The starting design is a helical minibinder of 63 residues, set against heat shock protein 15 from Gammaproteobacteria.

Target sequence: MSDMQGVRLDRWLWAARFFKTRRLAVEAINGGKVEVNGGRAKASKEVRIGFEVTVRKGPYEYQVVVTGLSERRGSAQQAAELYQEKPESIARREQLRAQLAVVPKPIMPEGRPDKKDRRRLASLKRGKF

Starting binder sequence: SLLLRWRMFKAMLKMYRELERKGSKKQVREAEKLINEFARARGNLKKQEKLLKRMVKLAAEAQ

Predicted structure:
Amino acid sequence: MSDMQGVRLDRWLWAARFFKTRRLAVEAINGGKVEVNGGRAKASKEVRIGFEVTVRKGPYEYQVVVTGLSERRGSAQQAAELYQEKPESIARREQLRAQLAVVPKPIMPEGRPDKKDRRRLASLKRGKF
Amino acid sequence: SLLLRWRMFKAMLKMYRELERKGSKKQVREAEKLINEFARARGNLKKQEKLLKRMVKLAAEAQ
């Protein structure tokens, strides 16, 4: 019985729902669309918690940190629990999605830093950890 | 906010990596569970803060 300490990259990408099949994941890896810890990797590379994975899929790029391991492909909610996406990655994807949607400009304030969050973060840094 | 939760996650991850280096196998497995629970608790800041506190305690016990 194997120990679940690492999962093949191709299987993890499929379990995390970046690709619909393992074959597609392998093709993306071989095509240079996937990086692990800043470099190319083979489909057989074992992924562990804390690894950084970059996935280019269509027009989007996902930069994530592995937070869970699974050899099974569950629901979308379960798949999202396998990684934590970096804030800058989320921001770039949201900006690109809005650009590609070709919609009228919404009437709303945006892009301003939330003063409340800055204060909360400063309080946490000053010794709450 | 997204930035606050990200910085908490980075703290979790830093302590996990320290435990990988100097913790027992049992402590490392517990830390892995805490990281997974933290990721599953997105949208619940109070729960994420509790999980971070548990990770701090776990890391302190490994000293």

The binder's first helix lays L2, W6 and F9 across a target surface made of V65, T67, Q84, K86, P87 and I90. Its second helix runs past target I49, T67 and E81, and several other binder residues reach the target's C-terminal region. All structures here are computed, and the effects on binding are estimates that no experiment has tested. Each candidate carries swaps in the best binder so far, the incumbent.

## Candidate 1: F9Y/E20Q

Binder F9 rests against target V65, T67 and Q84, while E20, farther along the first helix, grazes target R48. Is the F9Y/E20Q variant predicted to gain or lose affinity?

It loses a great deal of predicted affinity, and it cannot be placed reliably on the target. The added hydroxyl may fit poorly where the phenyl ring sits, though this pair alone cannot separate the two swaps.

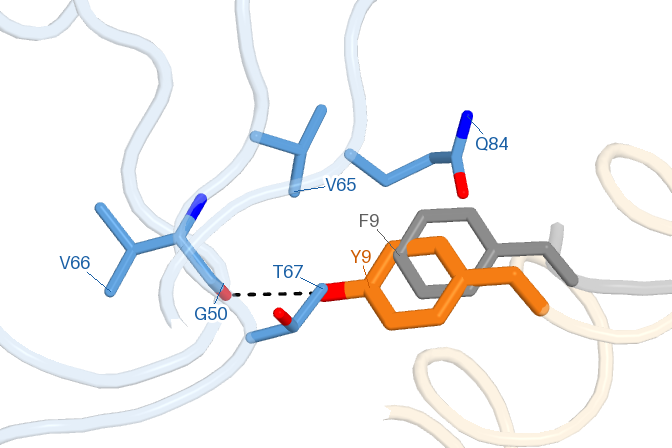
Binder swap F9Y, with the old side chain in gray, the new one in orange, and target G50, V65, V66, T67 and Q84 in blue. Only one of the repeated predictions is pictured each time, with dashes for its possible hydrogen bonds; the text follows the consensus of the predictions, so the two can differ.

## Candidate 2: L2W

Near the start of the first helix, binder L2 leans on target P87 and I90. Does modelled binding survive L2W intact?

No, it is predicted to weaken, and the binder's position becomes uncertain. Tryptophan keeps the site hydrophobic, but its indole may be too bulky for this patch.

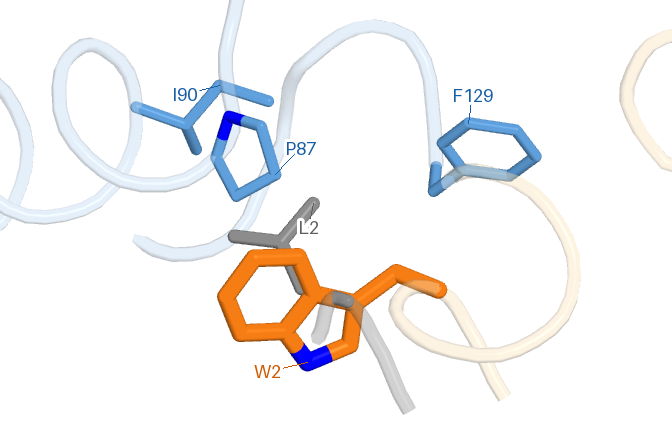
Binder swap L2W with target P87, I90 and F129.

## Candidate 3: E32L

In the second helix, binder E32 lies against target I49. True or false: E32L makes for a weaker binder in the predictions?

True, predicted binding is weaker. Leucine still meets target I49, but the binder shifts, bringing its L13 onto target G50 and taking its L45 off target R120. Pairing two hydrophobic side chains looks attractive, yet the rearrangement may cost more than the pairing returns.

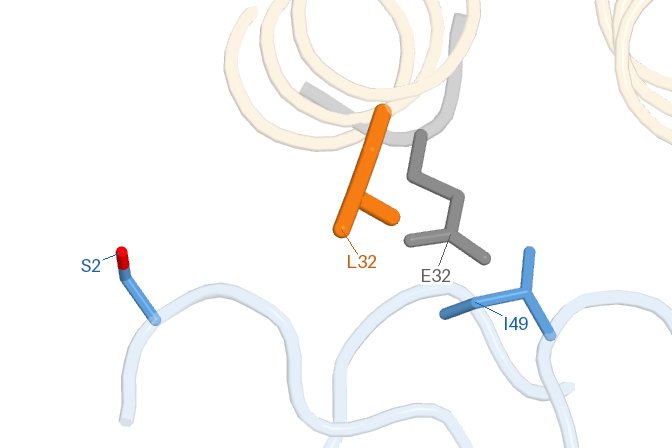
Binder swap E32L with target S2 and I49.

## Candidate 4: L2I

Return to binder L2 and its contact with target P87 and I90. Would L2I be expected to mature affinity?

No, predicted affinity stays about flat, and the starting design remains the incumbent. Isoleucine makes no lasting contact with the target, which suggests that leucine's contribution here is modest.

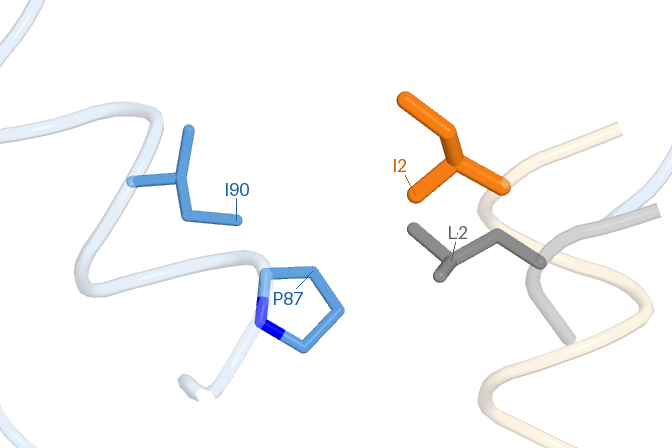
Binder swap L2I with target P87 and I90.

## Candidate 5: M8A/A39L

Binder M8, in the first helix, has no regular partner on the target, whereas A39, in the second, sits against target T67. In which direction does M8A/A39L push predicted binding?

Steeply downward, with no dependable bound arrangement. Leucine may crowd a close approach to target T67, or losing methionine may loosen the binder's own packing.

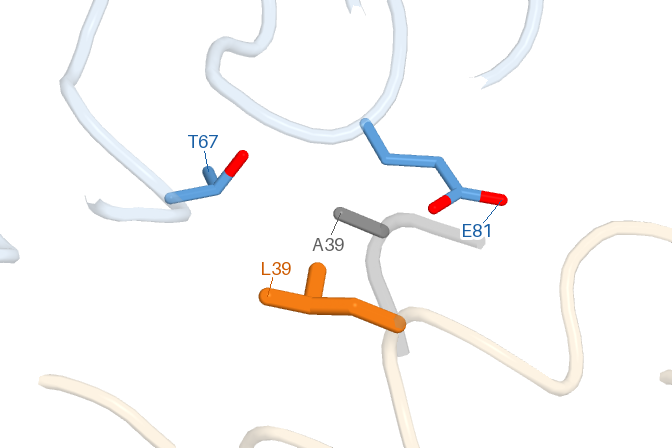
Binder swap A39L with target T67 and E81.

## Candidate 6: F9V/I35H

Binder F9 covers target V65, T67 and Q84, and the second helix's I35 bridges target I49 and T67. Should we expect F9V/I35H to gain or lose affinity?

The prediction is a large loss, and the complex is poorly defined. Valine has less reach than phenylalanine and histidine is more polar than isoleucine, so either could spoil the hydrophobic packing around target T67.

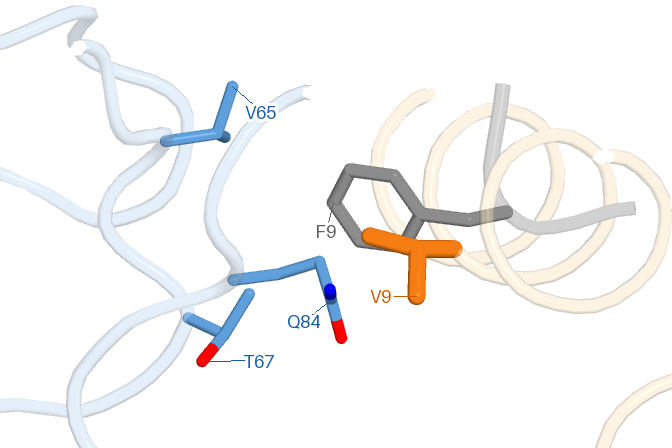
Binder swap F9V with target V65, T67 and Q84.

## Candidate 7: Y16I/E32K

Binder Y16 and E32 meet target I49 from the first and second helices. Does predicted binding come through Y16I/E32K intact?

No, it weakens in the model. Binder K32 still touches target I49, but I16 has no stable contact. Binder I35 also comes off target I49 and T67, and binder L45 off target R120. The packing around target I49 appears to loosen, whether from the lost ring, the reversed charge or both.

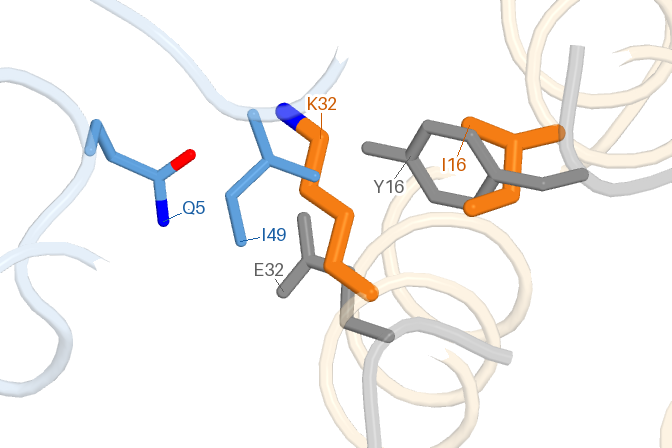
Binder swaps Y16I and E32K with target Q5 and I49.

## Candidate 8: L2Y/F9Y

Binder L2 touches target P87 and I90, and binder F9 touches target V65, T67 and Q84. Is it true or false that L2Y/F9Y weakens computed binding?

True, computed binding is far weaker, and no trustworthy placement emerges. Both candidates containing F9Y have fared badly, which casts suspicion on that hydroxyl, although a bulky ring at binder position 2 could also hurt.

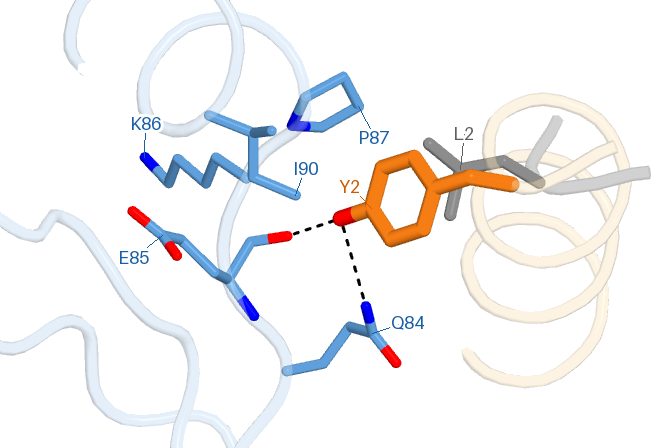
Binder swap L2Y with target Q84, E85, K86, P87 and I90.

## Candidate 9: W6S/F9Q

Binder W6 spreads over target Q84, K86 and P87, one helical turn from where binder F9 meets target V65, T67 and Q84. Would W6S/F9Q count as affinity-maturing in the model?

No, it severely erodes predicted affinity, leaving the binding mode unresolved. Two broad aromatic faces become smaller polar groups, probably removing much of the surface that the first helix buries.

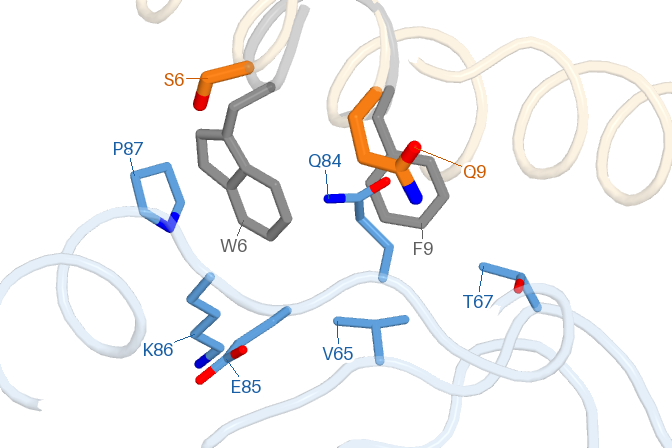
Binder swaps W6S and F9Q, laid onto the earlier design's pose, with target V65, T67, Q84, E85, K86 and P87.

## Candidate 10: M8L/R17M

In the first helix, binder M8 makes no consistent target contact, while R17 hydrogen-bonds to the backbone of target G50. Which way does M8L/R17M push predicted binding?

Hardly anywhere, so the incumbent stays. Binder M17 loses the hydrogen bond and only brushes target I49. The binder shifts, its A39 meeting target E81 and its R42 settling against target A80, while its L45 leaves target R120. The hydrogen bond may be dispensable, or the new contacts may compensate.

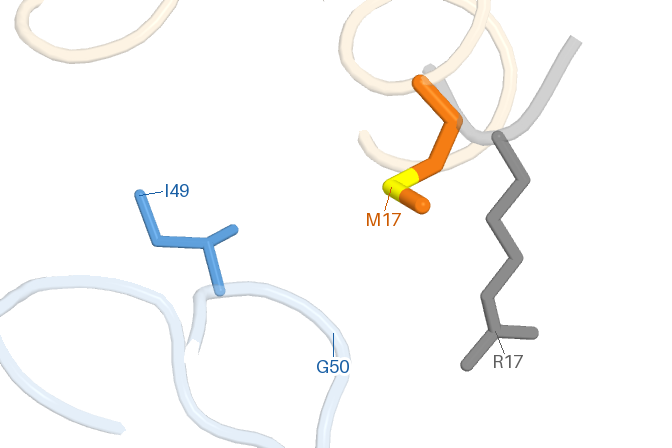
Binder swap R17M with target I49 and G50.

## Candidate 11: A39G/R40K

Toward the end of the second helix, binder A39 contacts target T67 and binder R40 contacts target E81. Does the A39G/R40K variant gain or lose modelled affinity?

It gains modelled affinity and becomes the incumbent, so both swaps carry forward. Binder G39 skims target T67 and E81, and K40 keeps the contact with target E81. The pose shifts, with binder loop residue R42 now lying against target A80 and E81 and binder L45 leaving target R120. Removing a methyl group may let this end settle closer, but neither swap can be credited alone.

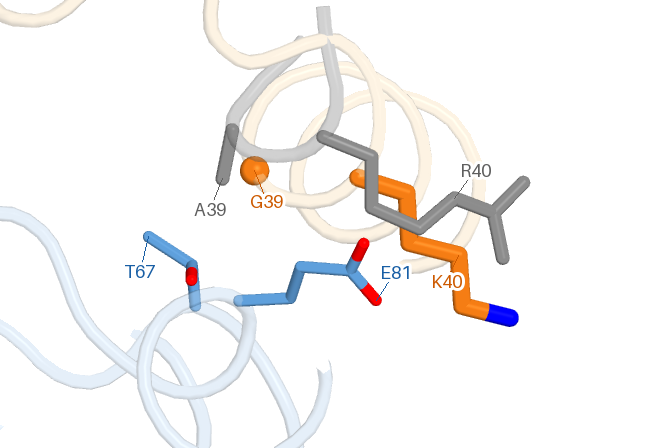
Binder swaps A39G and R40K with target T67 and E81.

## Candidate 12: E32K/G39E

Binder E32 rests on target I49, and the new G39 lightly touches target T67 and E81. Is binding expected to survive E32K/G39E intact?

No, predicted binding weakens sharply, and the binder finds no clear seat. Glutamate would bring bulk and negative charge close to target E81, a plausible conflict. E32K, already part of one unfavorable pair, may contribute too.

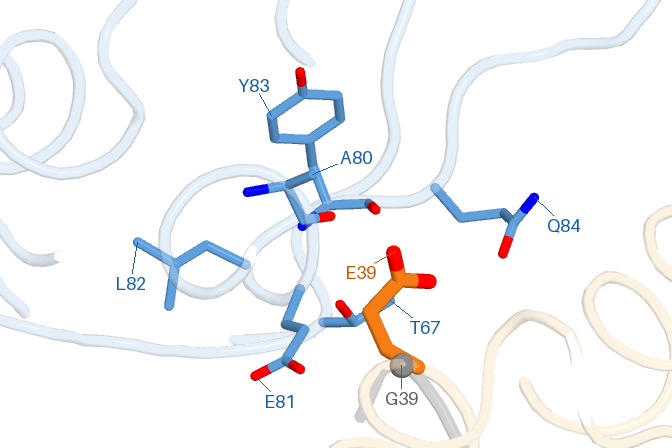
Binder swap G39E, laid onto the earlier design's pose, with target T67 and A80 through Q84.

## Candidate 13: W6Q

The indole of binder W6 lies along target Q84, K86 and P87. True or false: W6Q gives a weaker predicted binder?

True, it is predicted to be much weaker, with no convincing docked position. This swap stands alone, so the loss belongs to position 6. Glutamine probably cannot replace the broad, flat surface that tryptophan offers the target's proline and its neighbors.

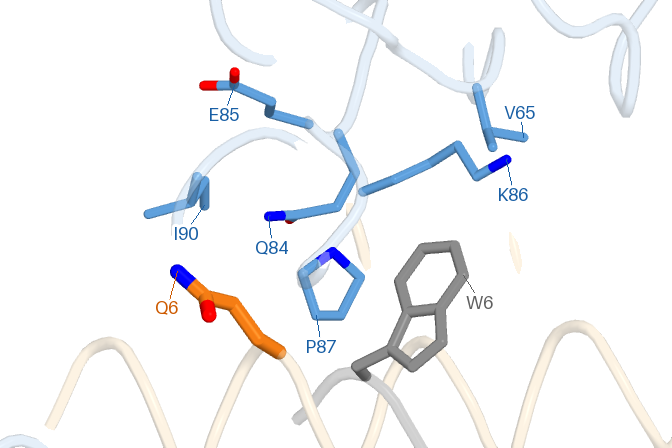
Binder swap W6Q with target V65, Q84, E85, K86, P87 and I90.

## Candidate 14: E20Q

In the incumbent, binder E20 has no persistent contact with the target. Would E20Q be considered an affinity-maturing swap?

Yes, it is predicted to mature affinity, and it joins A39G/R40K in the new incumbent. Q20 makes no lasting contact either. Elsewhere, binder Y16 regains its starting contact with target I49, and binder R42 loses its hydrogen bond to the backbone of target A80. Removing a charge may act indirectly, but the contacts do not clearly explain the gain. The result also points toward F9Y as the problem in the first candidate, although the background differs.

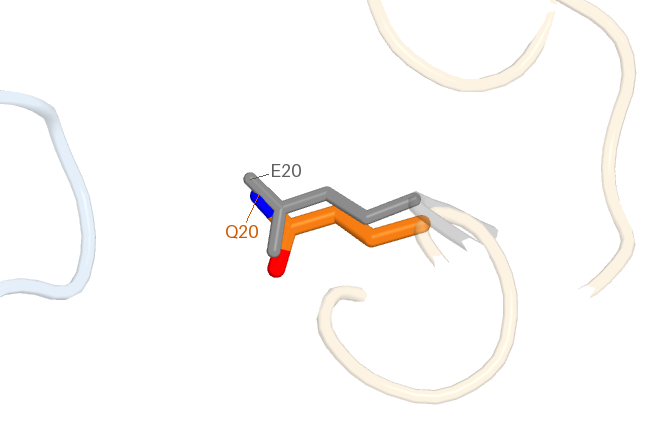
Binder swap E20Q, with no target residue close enough to be drawn.

## Candidate 15: R42K

In the loop after the second helix, binder R42 lies against target A80 and E81. In which direction does R42K move computed binding?

Neither way to speak of, and the incumbent keeps its arginine. Lysine touches target A80 and hydrogen-bonds to the backbone of target A80 and Y83, giving up the E81 contact. Either long, positive side chain seems to serve.

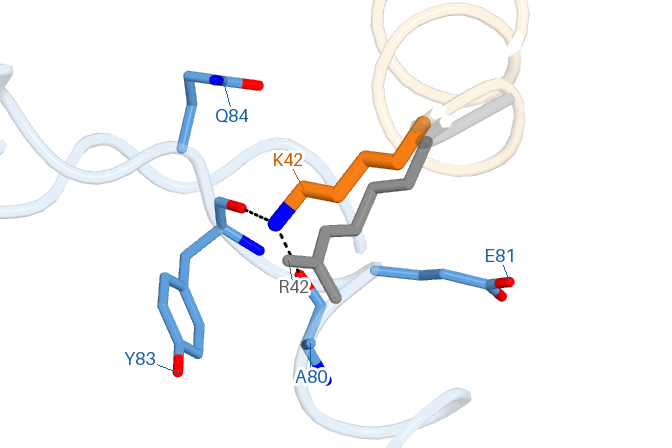
Binder swap R42K with target A80, E81, Y83 and Q84.

## Candidate 16: R5Y

Binder R5, in the first helix, only just reaches target Q84. Is R5Y expected to gain or lose affinity against the incumbent?

It loses predicted affinity by a wide margin. Tyrosine both presses against target Q84 and hydrogen-bonds to it, but binder L2 leaves target I90 and binder R42 leaves target A80. The local gain may disturb the wider fit, and the lost positive charge could also matter.

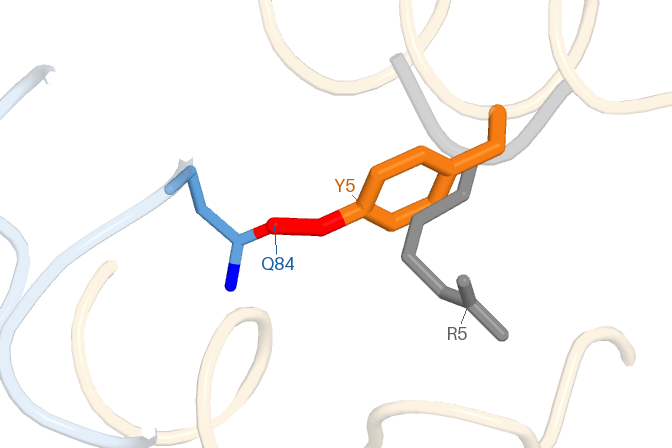
Binder swap R5Y with target Q84.

## Candidate 17: F38L

In the second helix, binder F38 makes only glancing contact with target Q84. Does modelled binding hold up under F38L?

No, it is predicted to weaken. Leucine has no regular contact with the target, but so small a change explains little. The ring may help support the binder's own helices.

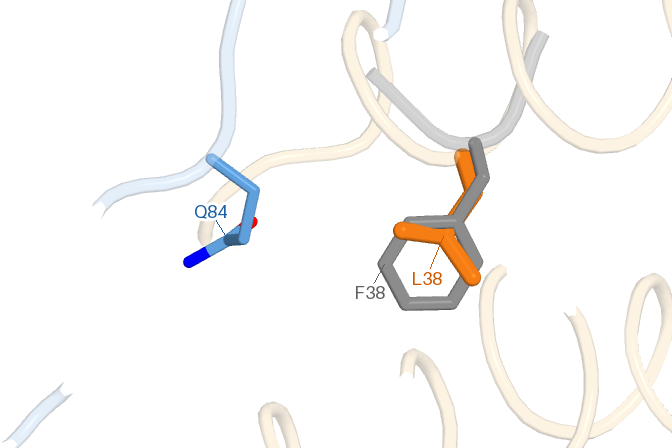
Binder swap F38L with target Q84.

## Candidate 18: Y16W/I35N

Binder Y16 sits on target I49, and binder I35 spans target I49 and T67. True or false: Y16W/I35N lowers predicted affinity?

True, predicted affinity falls steeply, and no reliable complex results. Asparagine puts a polar amide into a hydrophobic contact, and tryptophan may crowd the same area. Either could be responsible.

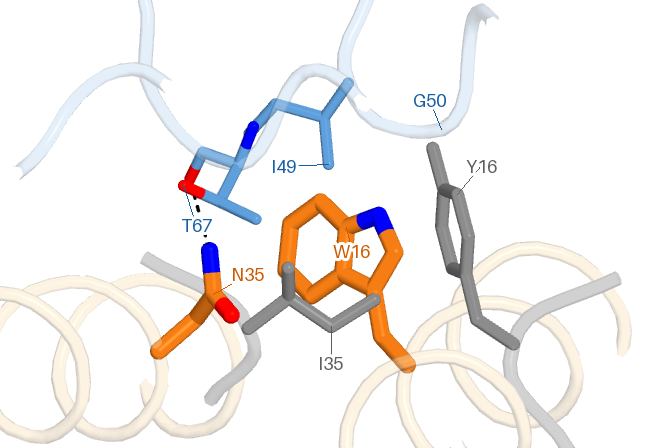
Binder swaps Y16W and I35N with target I49, G50 and T67.

## What this target wants

The best design overall carries E20Q/A39G/R40K. It is predicted to bind far better than the starting design, and its interface is modelled with confidence.

Final binder sequence: SLLLRWRMFKAMLKMYRELQRKGSKKQVREAEKLINEFGKARGNLKKQEKLLKRMVKLAAEAQ

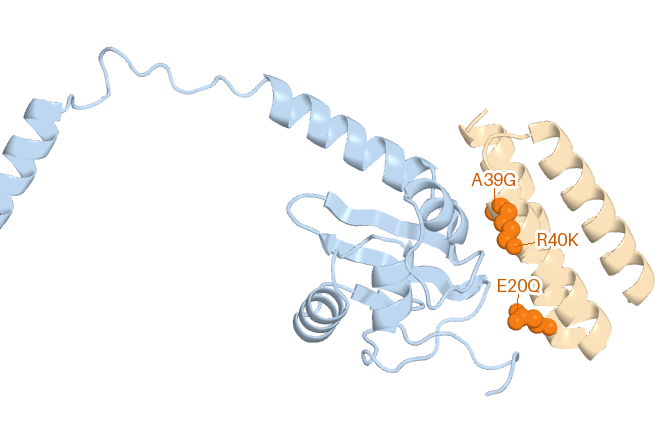
The whole final complex, with the target in pale blue, the binder in pale orange and the side chains that differ from the start as orange spheres.

The predictions favor an aromatic center on the binder's first helix, with W6 across target Q84 through P87, F9 on target V65, T67 and Q84, and L13 adding contact with target V65. The evidence for tryptophan is direct, whereas that for phenylalanine comes from paired swaps. Around target I49, they favor keeping binder Y16, E32 and the hydrophobic I35. Binder N36 hydrogen-bonds to the backbone of target T67. Binder R17 does the same with target G50 and forms a salt bridge with target E52, though it appears replaceable in the starting design.

Near target A80 and E81, the favored binder combination is a tiny residue at 39 with positive side chains at 40 and 42: glycine and lysine together at the first two, and arginine or lysine at the last. At the binder's margins, the predictions favor leucine or isoleucine at 2, arginine at 5, neutral glutamine at 20 and phenylalanine at 38.

They argue against large rings at binder position 2 and, from paired swaps, against bulk at 39 and smaller or more polar residues at 9 and 35. They also discourage judging a side chain by its nearest partner alone, since a more hydrophobic contact or a new hydrogen bond can come with weaker predicted binding overall.